Q: An arginine projects from one helix of the target, a phosphopantetheine-binding protein from Streptomycetaceae, beside a patch of leucine, isoleucine and valine.

The target sequence is: MDATPSSTPDPTAPGADGGPAGSREETLCALFAEVLGVPHVGPHDDFFALGGHSLSAIRLLVRIRGVLGAEPPIKDVFEHPTPAALARRLGAEAGEGDRRAALTPMARPERPCGM

The starting design, a 65-residue minibinder, is: SPPLAELVDEAADRLEAAPKGEMRKTWREIRRAFEEAIRNEPSERERRMYREILKLFEKVVKENA

Co-folded model of the target and the binder:
């Protein structure tokens, strides 16, 4: 029995990353539900409308780091308060799977030139 | 040292439960626990994360104390 085949399909193998952006969304739904203490959260449910607050957002950040390996700033939770929107934000940051993230204005749809 | 998530959960629970007159005392204990965790954490990346979380809690306390 050698040191292992390099690609054993083992259900306990690390790096079992099967899902695309939808998988992050499903994970965020579960994390929202856990943090908010509710049985389930839909992908378009607003974290703060469901009773989330600044302290809950801090709990969420730490869980996102632990489960998804991402380190978003807390402003991302306030600006993208649904699992679907936050998942898209994290996907744009994590990879080059850039559908609209680079051209989508994060702060505002227009460009206030300040002029 | 305890995982960051457990420290954060304990801090949030205590701040949510703290009477208004006790928030400063509760905050002082939370800050002390974070500072101890930072002191014992060998990873620079983890220490930075602890400090960022500490600042977030401090902002919340200032807004609600």
């Amino acid at each position: 029995m050698d040191a292992t085949p390099s690609s054993t399909p083992d259900p306990t193998a690390p790096g079992a990353d099967g899902g695309p952006a939808g998988s992050r969304e499903e994970t965020l739904c579960a994390l929202f539900a856990e943090v908010l203490g509710v049985p389930h959260v839909g992908p378009h449910d607003d974290f703060f409308a469901l009773g989330g607050h600044s302290l809950s957002a801090i709990r969420l950040l730490v869980r996102i780091r632990g489960v998804l390996g991402a380190e978003p700033p807390i402003k991302d939770v306030f600006e993208h308060p649904t699992p679907a929107a936050l998942a898209r934000r994290l996907g744009a940051e994590a990879g080059e799977g850039d559908r609209r993230a680079a051209l989508t204005p994060m702060a505002r749809p227009e460009r206030p030139c300040g002029m | 040292s305890p995982p960051l998530a457990e420290l954060v959960d304990e801090a949030a629970d205590r701040l949510e439960a703290a009477p208004k007159g006790e928030m400063r005392k509760t905050w002082r204990e939370i800050r002390r626990a974070f500072e101890e965790a930072i002191r014992n954490e060998p990873s620079e990346r983890e220490r930075r994360m602890y400090r960022e979380i500490l600042k977030l809690f401090e902002k919340v306390v200032k807004e609600n104390a």

How do they meet?

A: The binder's first helix lies against the target's Leu55, Ile58, Arg59, Val62 and Arg63, and its third runs from Ser54 and Leu55 across to Arg65 and Ile74. Every structure and outcome here is a computed prediction, with nothing measured in a lab. Each trial mutates the binder and is compared with the baseline, the best design so far.

Q: Where does F57W land relative to the baseline?

A: Far below it in the predictions. Phe57, on the binder's third helix, rests against the target's Leu55 and Ile58. With tryptophan there, no reliable complex emerges, which suggests the larger ring does not fit.

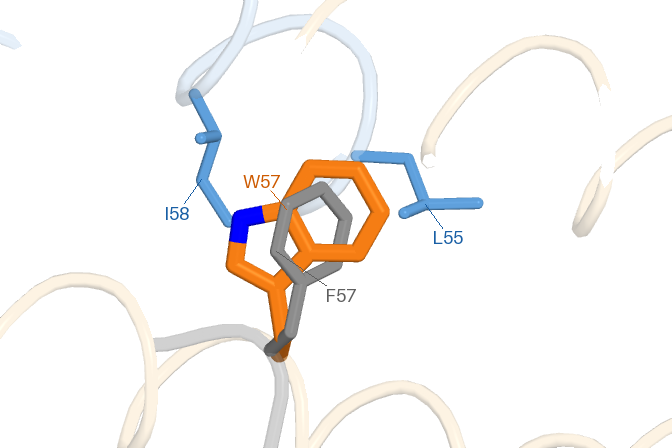
F57W beside the target's Leu55 and Ile58, with the old side chain gray, the new one orange and target residues blue. Throughout, dashed lines are the polar contacts of just the one model drawn; the discussion ignores those that don't recur across predictions.

Q: Is V8F neutral for binding?

A: No, it is predicted to be very detrimental. Val8, on the first helix, nestles among the target's Ile58, Arg59 and Val62. Phenylalanine leaves the binder without a dependable placement, probably because its ring needs more room.

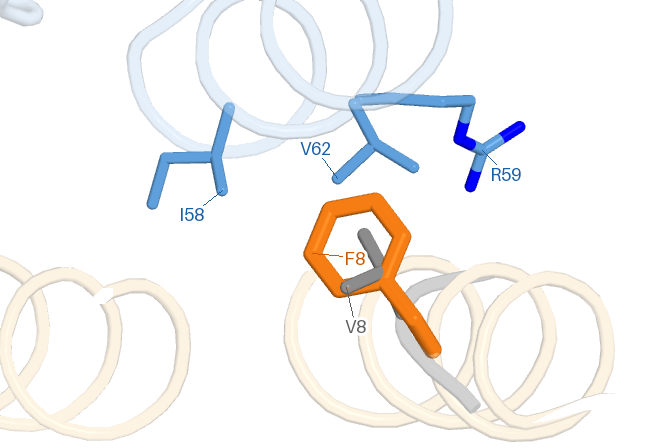
V8F with the target's Ile58, Arg59 and Val62.

Q: Does A12V count as a gain in binding?

A: No, predicted binding is about level. Ala12, on the first helix, touches the target's Arg59, and valine reaches Leu55 as well. The binder's Asp9 gains a backbone hydrogen bond with Arg59, but its Glu16 loses a salt bridge to that arginine. The changes may cancel, and alanine stays.

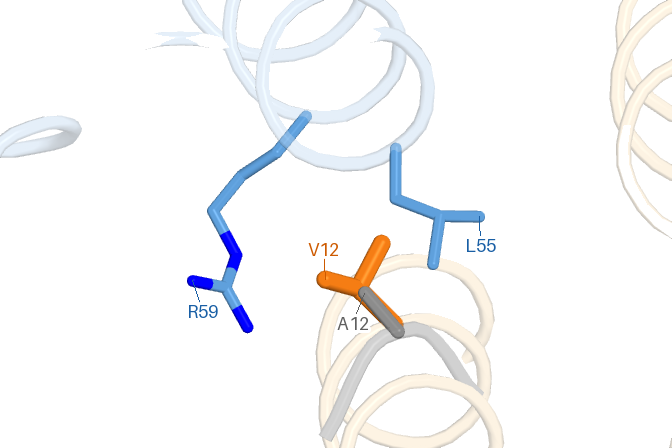
A12V with the target's Leu55 and Arg59.

Q: Would D9N, R45Y and F57K together bind better or worse than the baseline?

A: Much worse, by prediction. The variant has no trustworthy pose. D9N removes the charge that pairs with the target's Arg59 and Arg63, and F57K puts a charge against its nonpolar Leu55 and Ile58. R45Y, on the third helix, might relieve repulsion from the target's Arg65, but the effects cannot be separated.

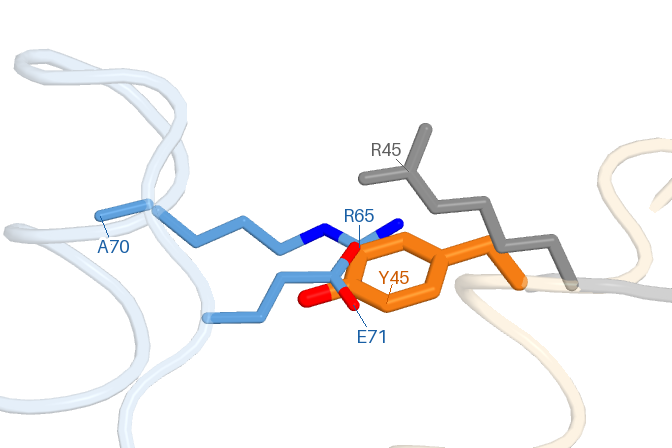
R45Y with the target's Arg65, Ala70 and Glu71, the variant overlaid on the earlier design's pose.

Q: Where does the combination of L4N, D9V and F57I fall?

A: Far below the baseline, with no convincing complex predicted. Leu4, which leans on the target's Val62, turns polar. Asp9 again loses its charge, and the flat ring of Phe57 gives way to a smaller, branched side chain. Any of these could contribute.

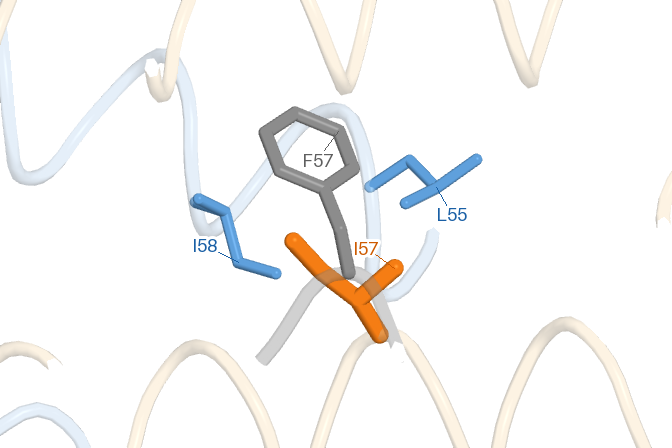
F57I with the target's Leu55 and Ile58.

Q: Is E16P a neutral mutation?

A: No, it is computed to be detrimental. Glu16, late in the first helix, lies against the target's Leu55 and forms a salt bridge with Arg59. Proline keeps only the Leu55 contact. It also lacks a backbone amide hydrogen, so it may disturb the helix.

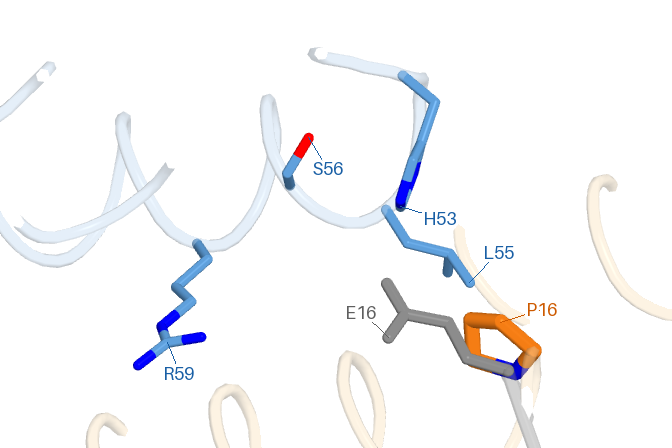
E16P with the target's His53, Leu55, Ser56 and Arg59.

Q: Do A12I, L15E and E16Y together gain binding?

A: No, the predicted loss is large, and the binder finds no clear position. Isoleucine adds bulk beside the target's Arg59, glutamate replaces a leucine that covers its Leu55, and tyrosine gives up the salt bridge from Glu16. Burying a charge against Leu55 is a plausible cost, though this trial does not isolate it.

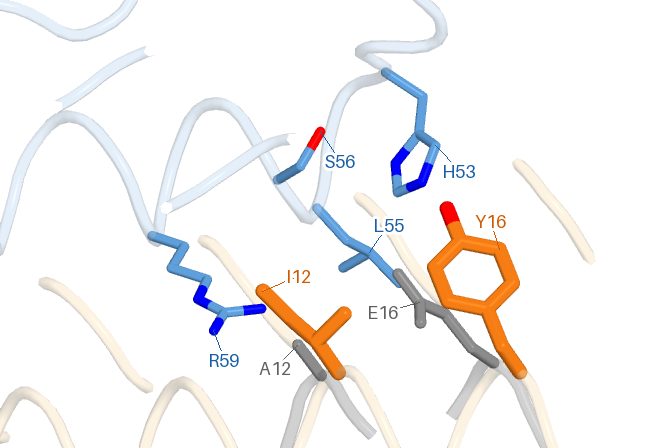
E16Y and A12I with the target's His53, Leu55, Ser56 and Arg59.

Q: Would E16A bind better or worse?

A: Worse, according to the prediction. Alanine only grazes the target's Leu55 and cannot pair with Arg59. The binder's Glu46 also loses its salt bridge to the target's Arg65. Since alanine suits a helix, the shortfall here looks more like lost reach than a strained backbone.

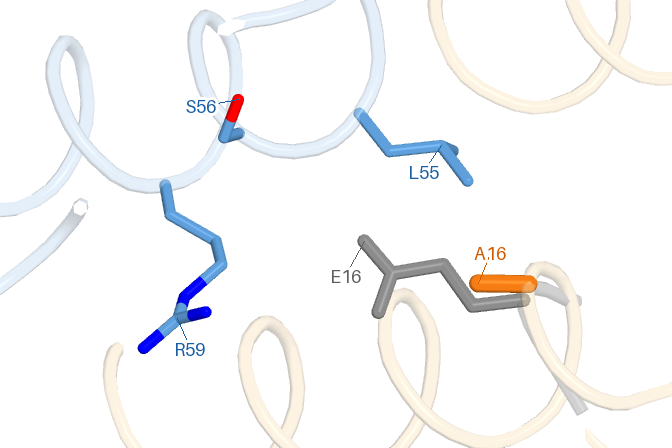
E16A with the target's Leu55, Ser56 and Arg59.

Q: How does D9A compare with the baseline?

A: It is predicted to fall below it. Asp9, on the first helix, forms salt bridges with the target's Arg59 and Arg63, whereas alanine merely brushes Arg59. This mutation is made alone, so it supports the idea that these arginines favor an acidic partner here.

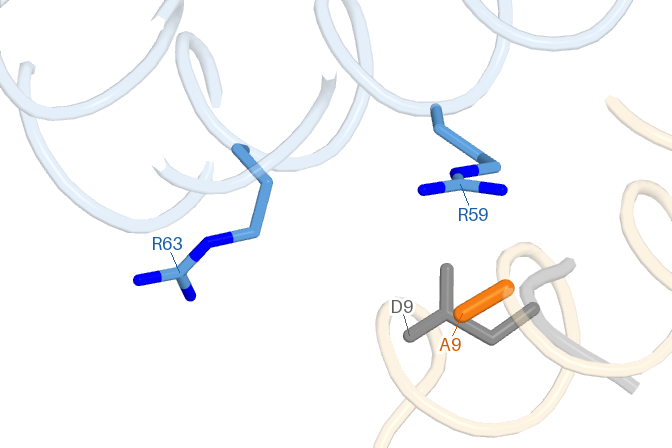
D9A with the target's Arg59 and Arg63.

Q: Is A5V neutral as far as binding goes?

A: No, it is predicted to be beneficial. Ala5, early in the first helix, scarcely reaches the target's Val62, while valine sits against it. The extra methyl groups probably fill a gap and bury more nonpolar surface. A5V joins the baseline.

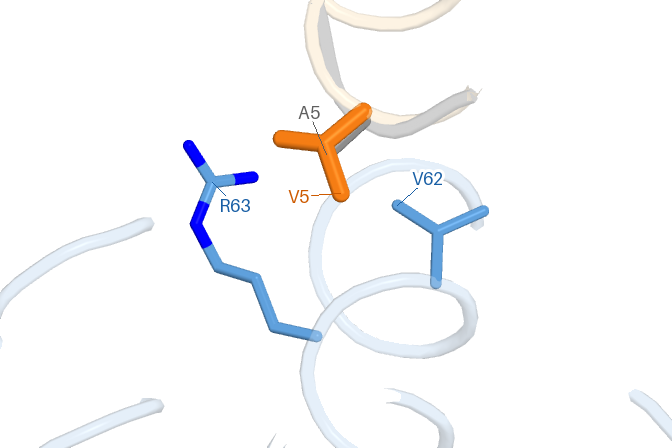
A5V with the target's Val62 and Arg63.

Q: Should M49Y be considered a gain-of-binding variant?

A: Yes, the predicted gain is large. Met49, on the third helix, lies against the target's Arg65 and Glu71, and tyrosine keeps the same partners, so the contacts alone do not explain it. A broad, rigid ring may support those long side chains better than flexible methionine does. M49Y is carried forward alongside A5V.

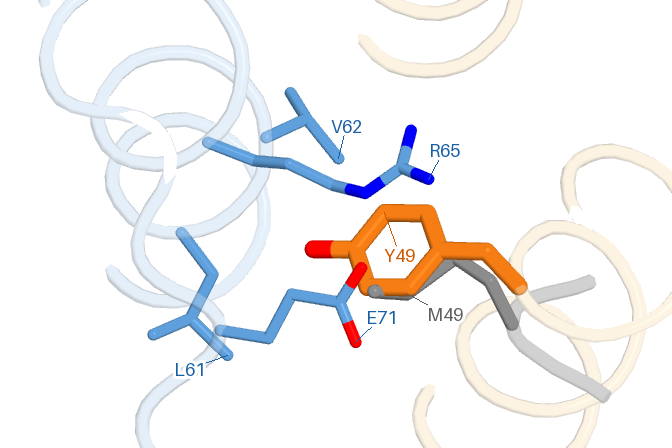
M49Y with the target's Leu61, Val62, Arg65 and Glu71.

Q: Would K55R bind better or worse than this baseline?

A: Neither, as the predictions are about the same. The binder's Lys55 is on the third helix but makes no lasting contact with the target, and nor does arginine. The charge is unchanged too, and lysine stays.

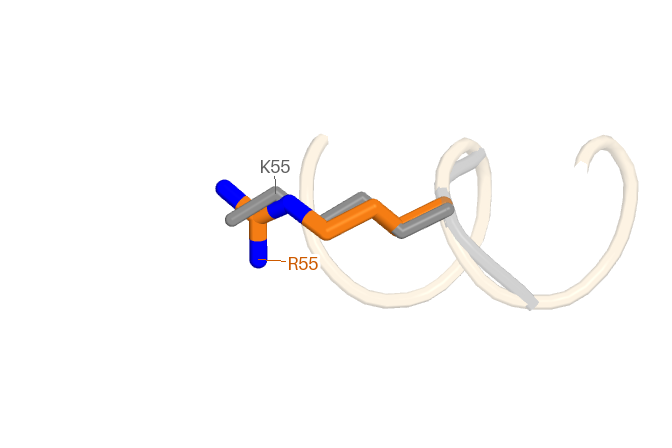
K55R, with no target residue close enough to be drawn.

Q: Where do L4M, E16H and W27F together land?

A: Above the baseline in the predictions. Methionine gives up Leu4's contact with the target's Val62. In the current baseline, Glu16 touches and hydrogen-bonds to the target's His53 and pairs with Arg59; histidine keeps only the packing against His53. Position 27, on the second helix, has no regular target contact before or after.

Elsewhere, the binder's Asp9 now lies against the target's Arg59, and its Ala12 against Leu55. The first helix may be seating more closely, but no single mutation can take the credit. All three enter the baseline, so the salt bridge from position 16 appears dispensable in this setting.

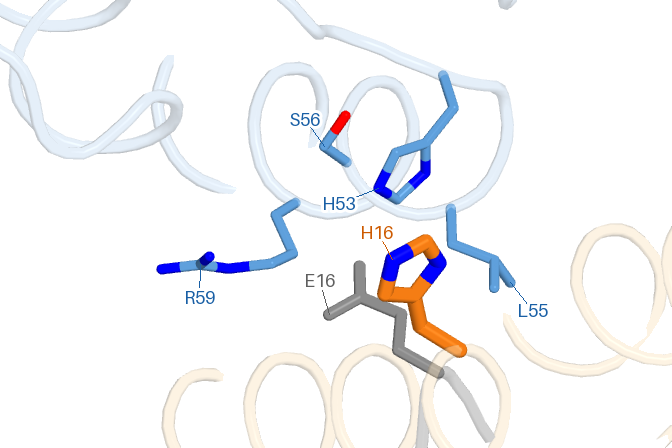
E16H with the target's His53, Leu55, Ser56 and Arg59.

Q: Is Y49K a neutral change?

A: No, it is predicted to be detrimental. Lysine trades the ring's packing on the target's Arg65 and Glu71 for a salt bridge with Glu71, and the binder shifts. Its Met4 and Val8 gain contact with the target's Val62 and Ile58, respectively, and its Glu52 replaces Glu46 as the partner of Arg65. Asp9 stops packing against Arg59. As with methionine, a flexible chain seems to serve less well here than the ring, even with a new charge pair.

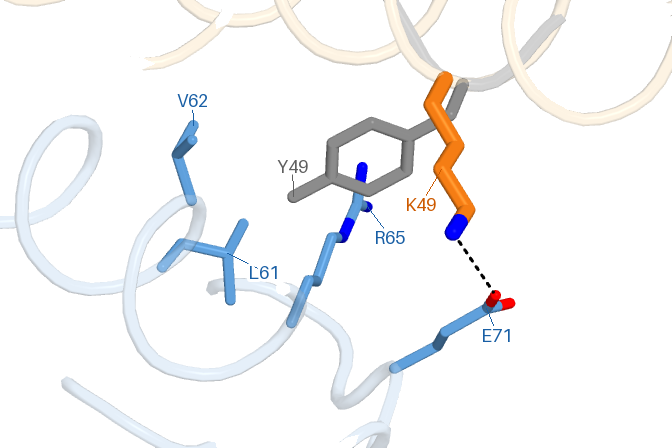
Y49K with the target's Leu61, Val62, Arg65 and Glu71.

Q: Does D13E gain binding?

A: No, the computed effect is neutral. Asp13, on the first helix, starts out paired with the target's Arg59 but hardly meets it in this baseline. Glutamate makes no consistent contact despite its extra length, so there is probably little at stake. Aspartate stays.

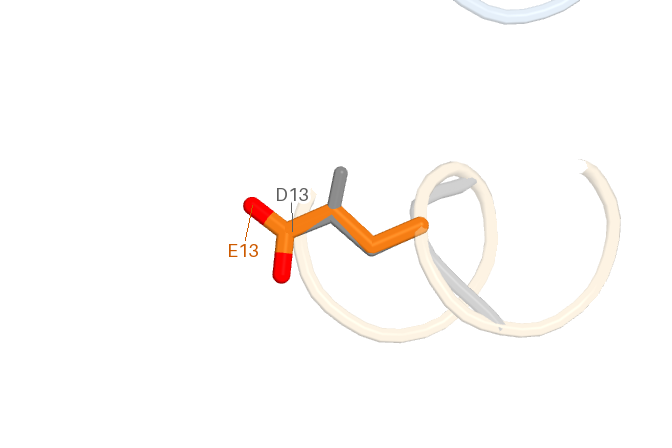
D13E, with the old binder overlaid on the new pose and no target residue close enough to be drawn.

Q: Would V8L, Y49V and F57W together bind better or worse?

A: Far worse, by prediction, and no credible complex forms. Leucine enlarges the side chain facing the target's Arg59 and Val62, valine removes the ring from Arg65 and Glu71, and tryptophan may crowd Leu55 and Ile58. F57W is very damaging alone in the starting design, so this says little about the other mutations.

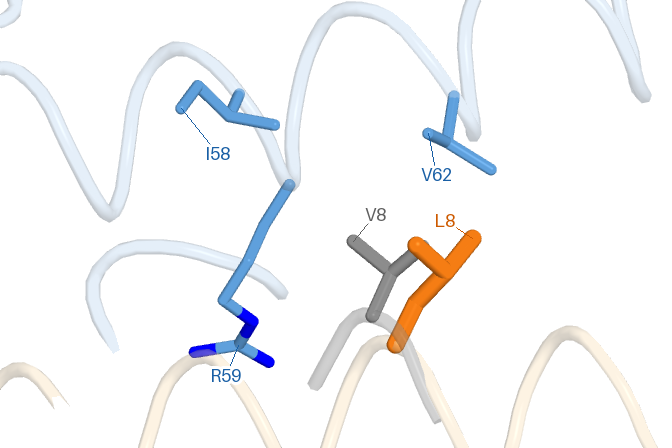
V8L with the target's Ile58, Arg59 and Val62, the variant overlaid on the earlier design's pose.

Q: Which design is best overall?

A: The one carrying L4M, A5V, E16H, W27F and M49Y. It is predicted to bind far better than the start, with a confidently modelled interface.

Its sequence is: SPPMVELVDEAADRLHAAPKGEMRKTFREIRRAFEEAIRNEPSERERRYYREILKLFEKVVKENA

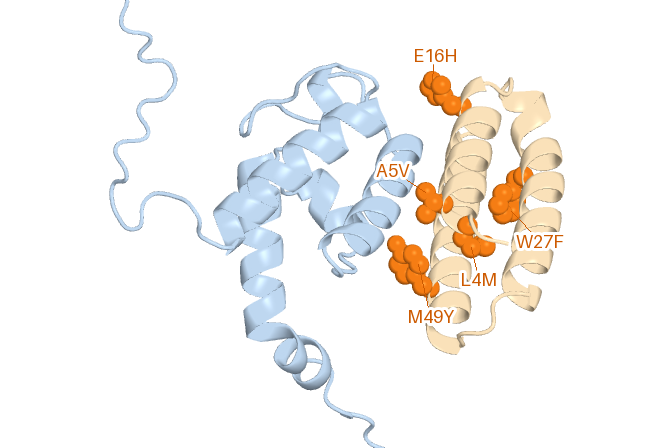
The final complex, with the target pale blue, the binder pale orange and side chains that differ from the start as orange spheres.

Q: What does this target want from a binder?

A: The predictions favor closely fitted nonpolar side chains over the target's Leu55, Ile58 and Val62. On the binder, that means valine at positions 5 and 8, alanine or valine at 12, and phenylalanine at 57. Leu15, Ile53, Leu56 and Val60 complete that surface, though none is tested alone.

Around this core, they favor aspartate at binder position 9, facing the target's Arg59 and Arg63, and tyrosine at 49, against Arg65 and Glu71. The binder's Glu46 also pairs with Arg65. Position 16 seems to suit a polar side chain long enough to reach His53 or Arg59, such as glutamate or histidine, although histidine is tried only with other mutations.

They disfavor larger rings at 8 and 57, alanine at 9, alanine or proline at 16, and lysine in place of Tyr49. Conservative swaps at binder positions 13 and 55 make little predicted difference.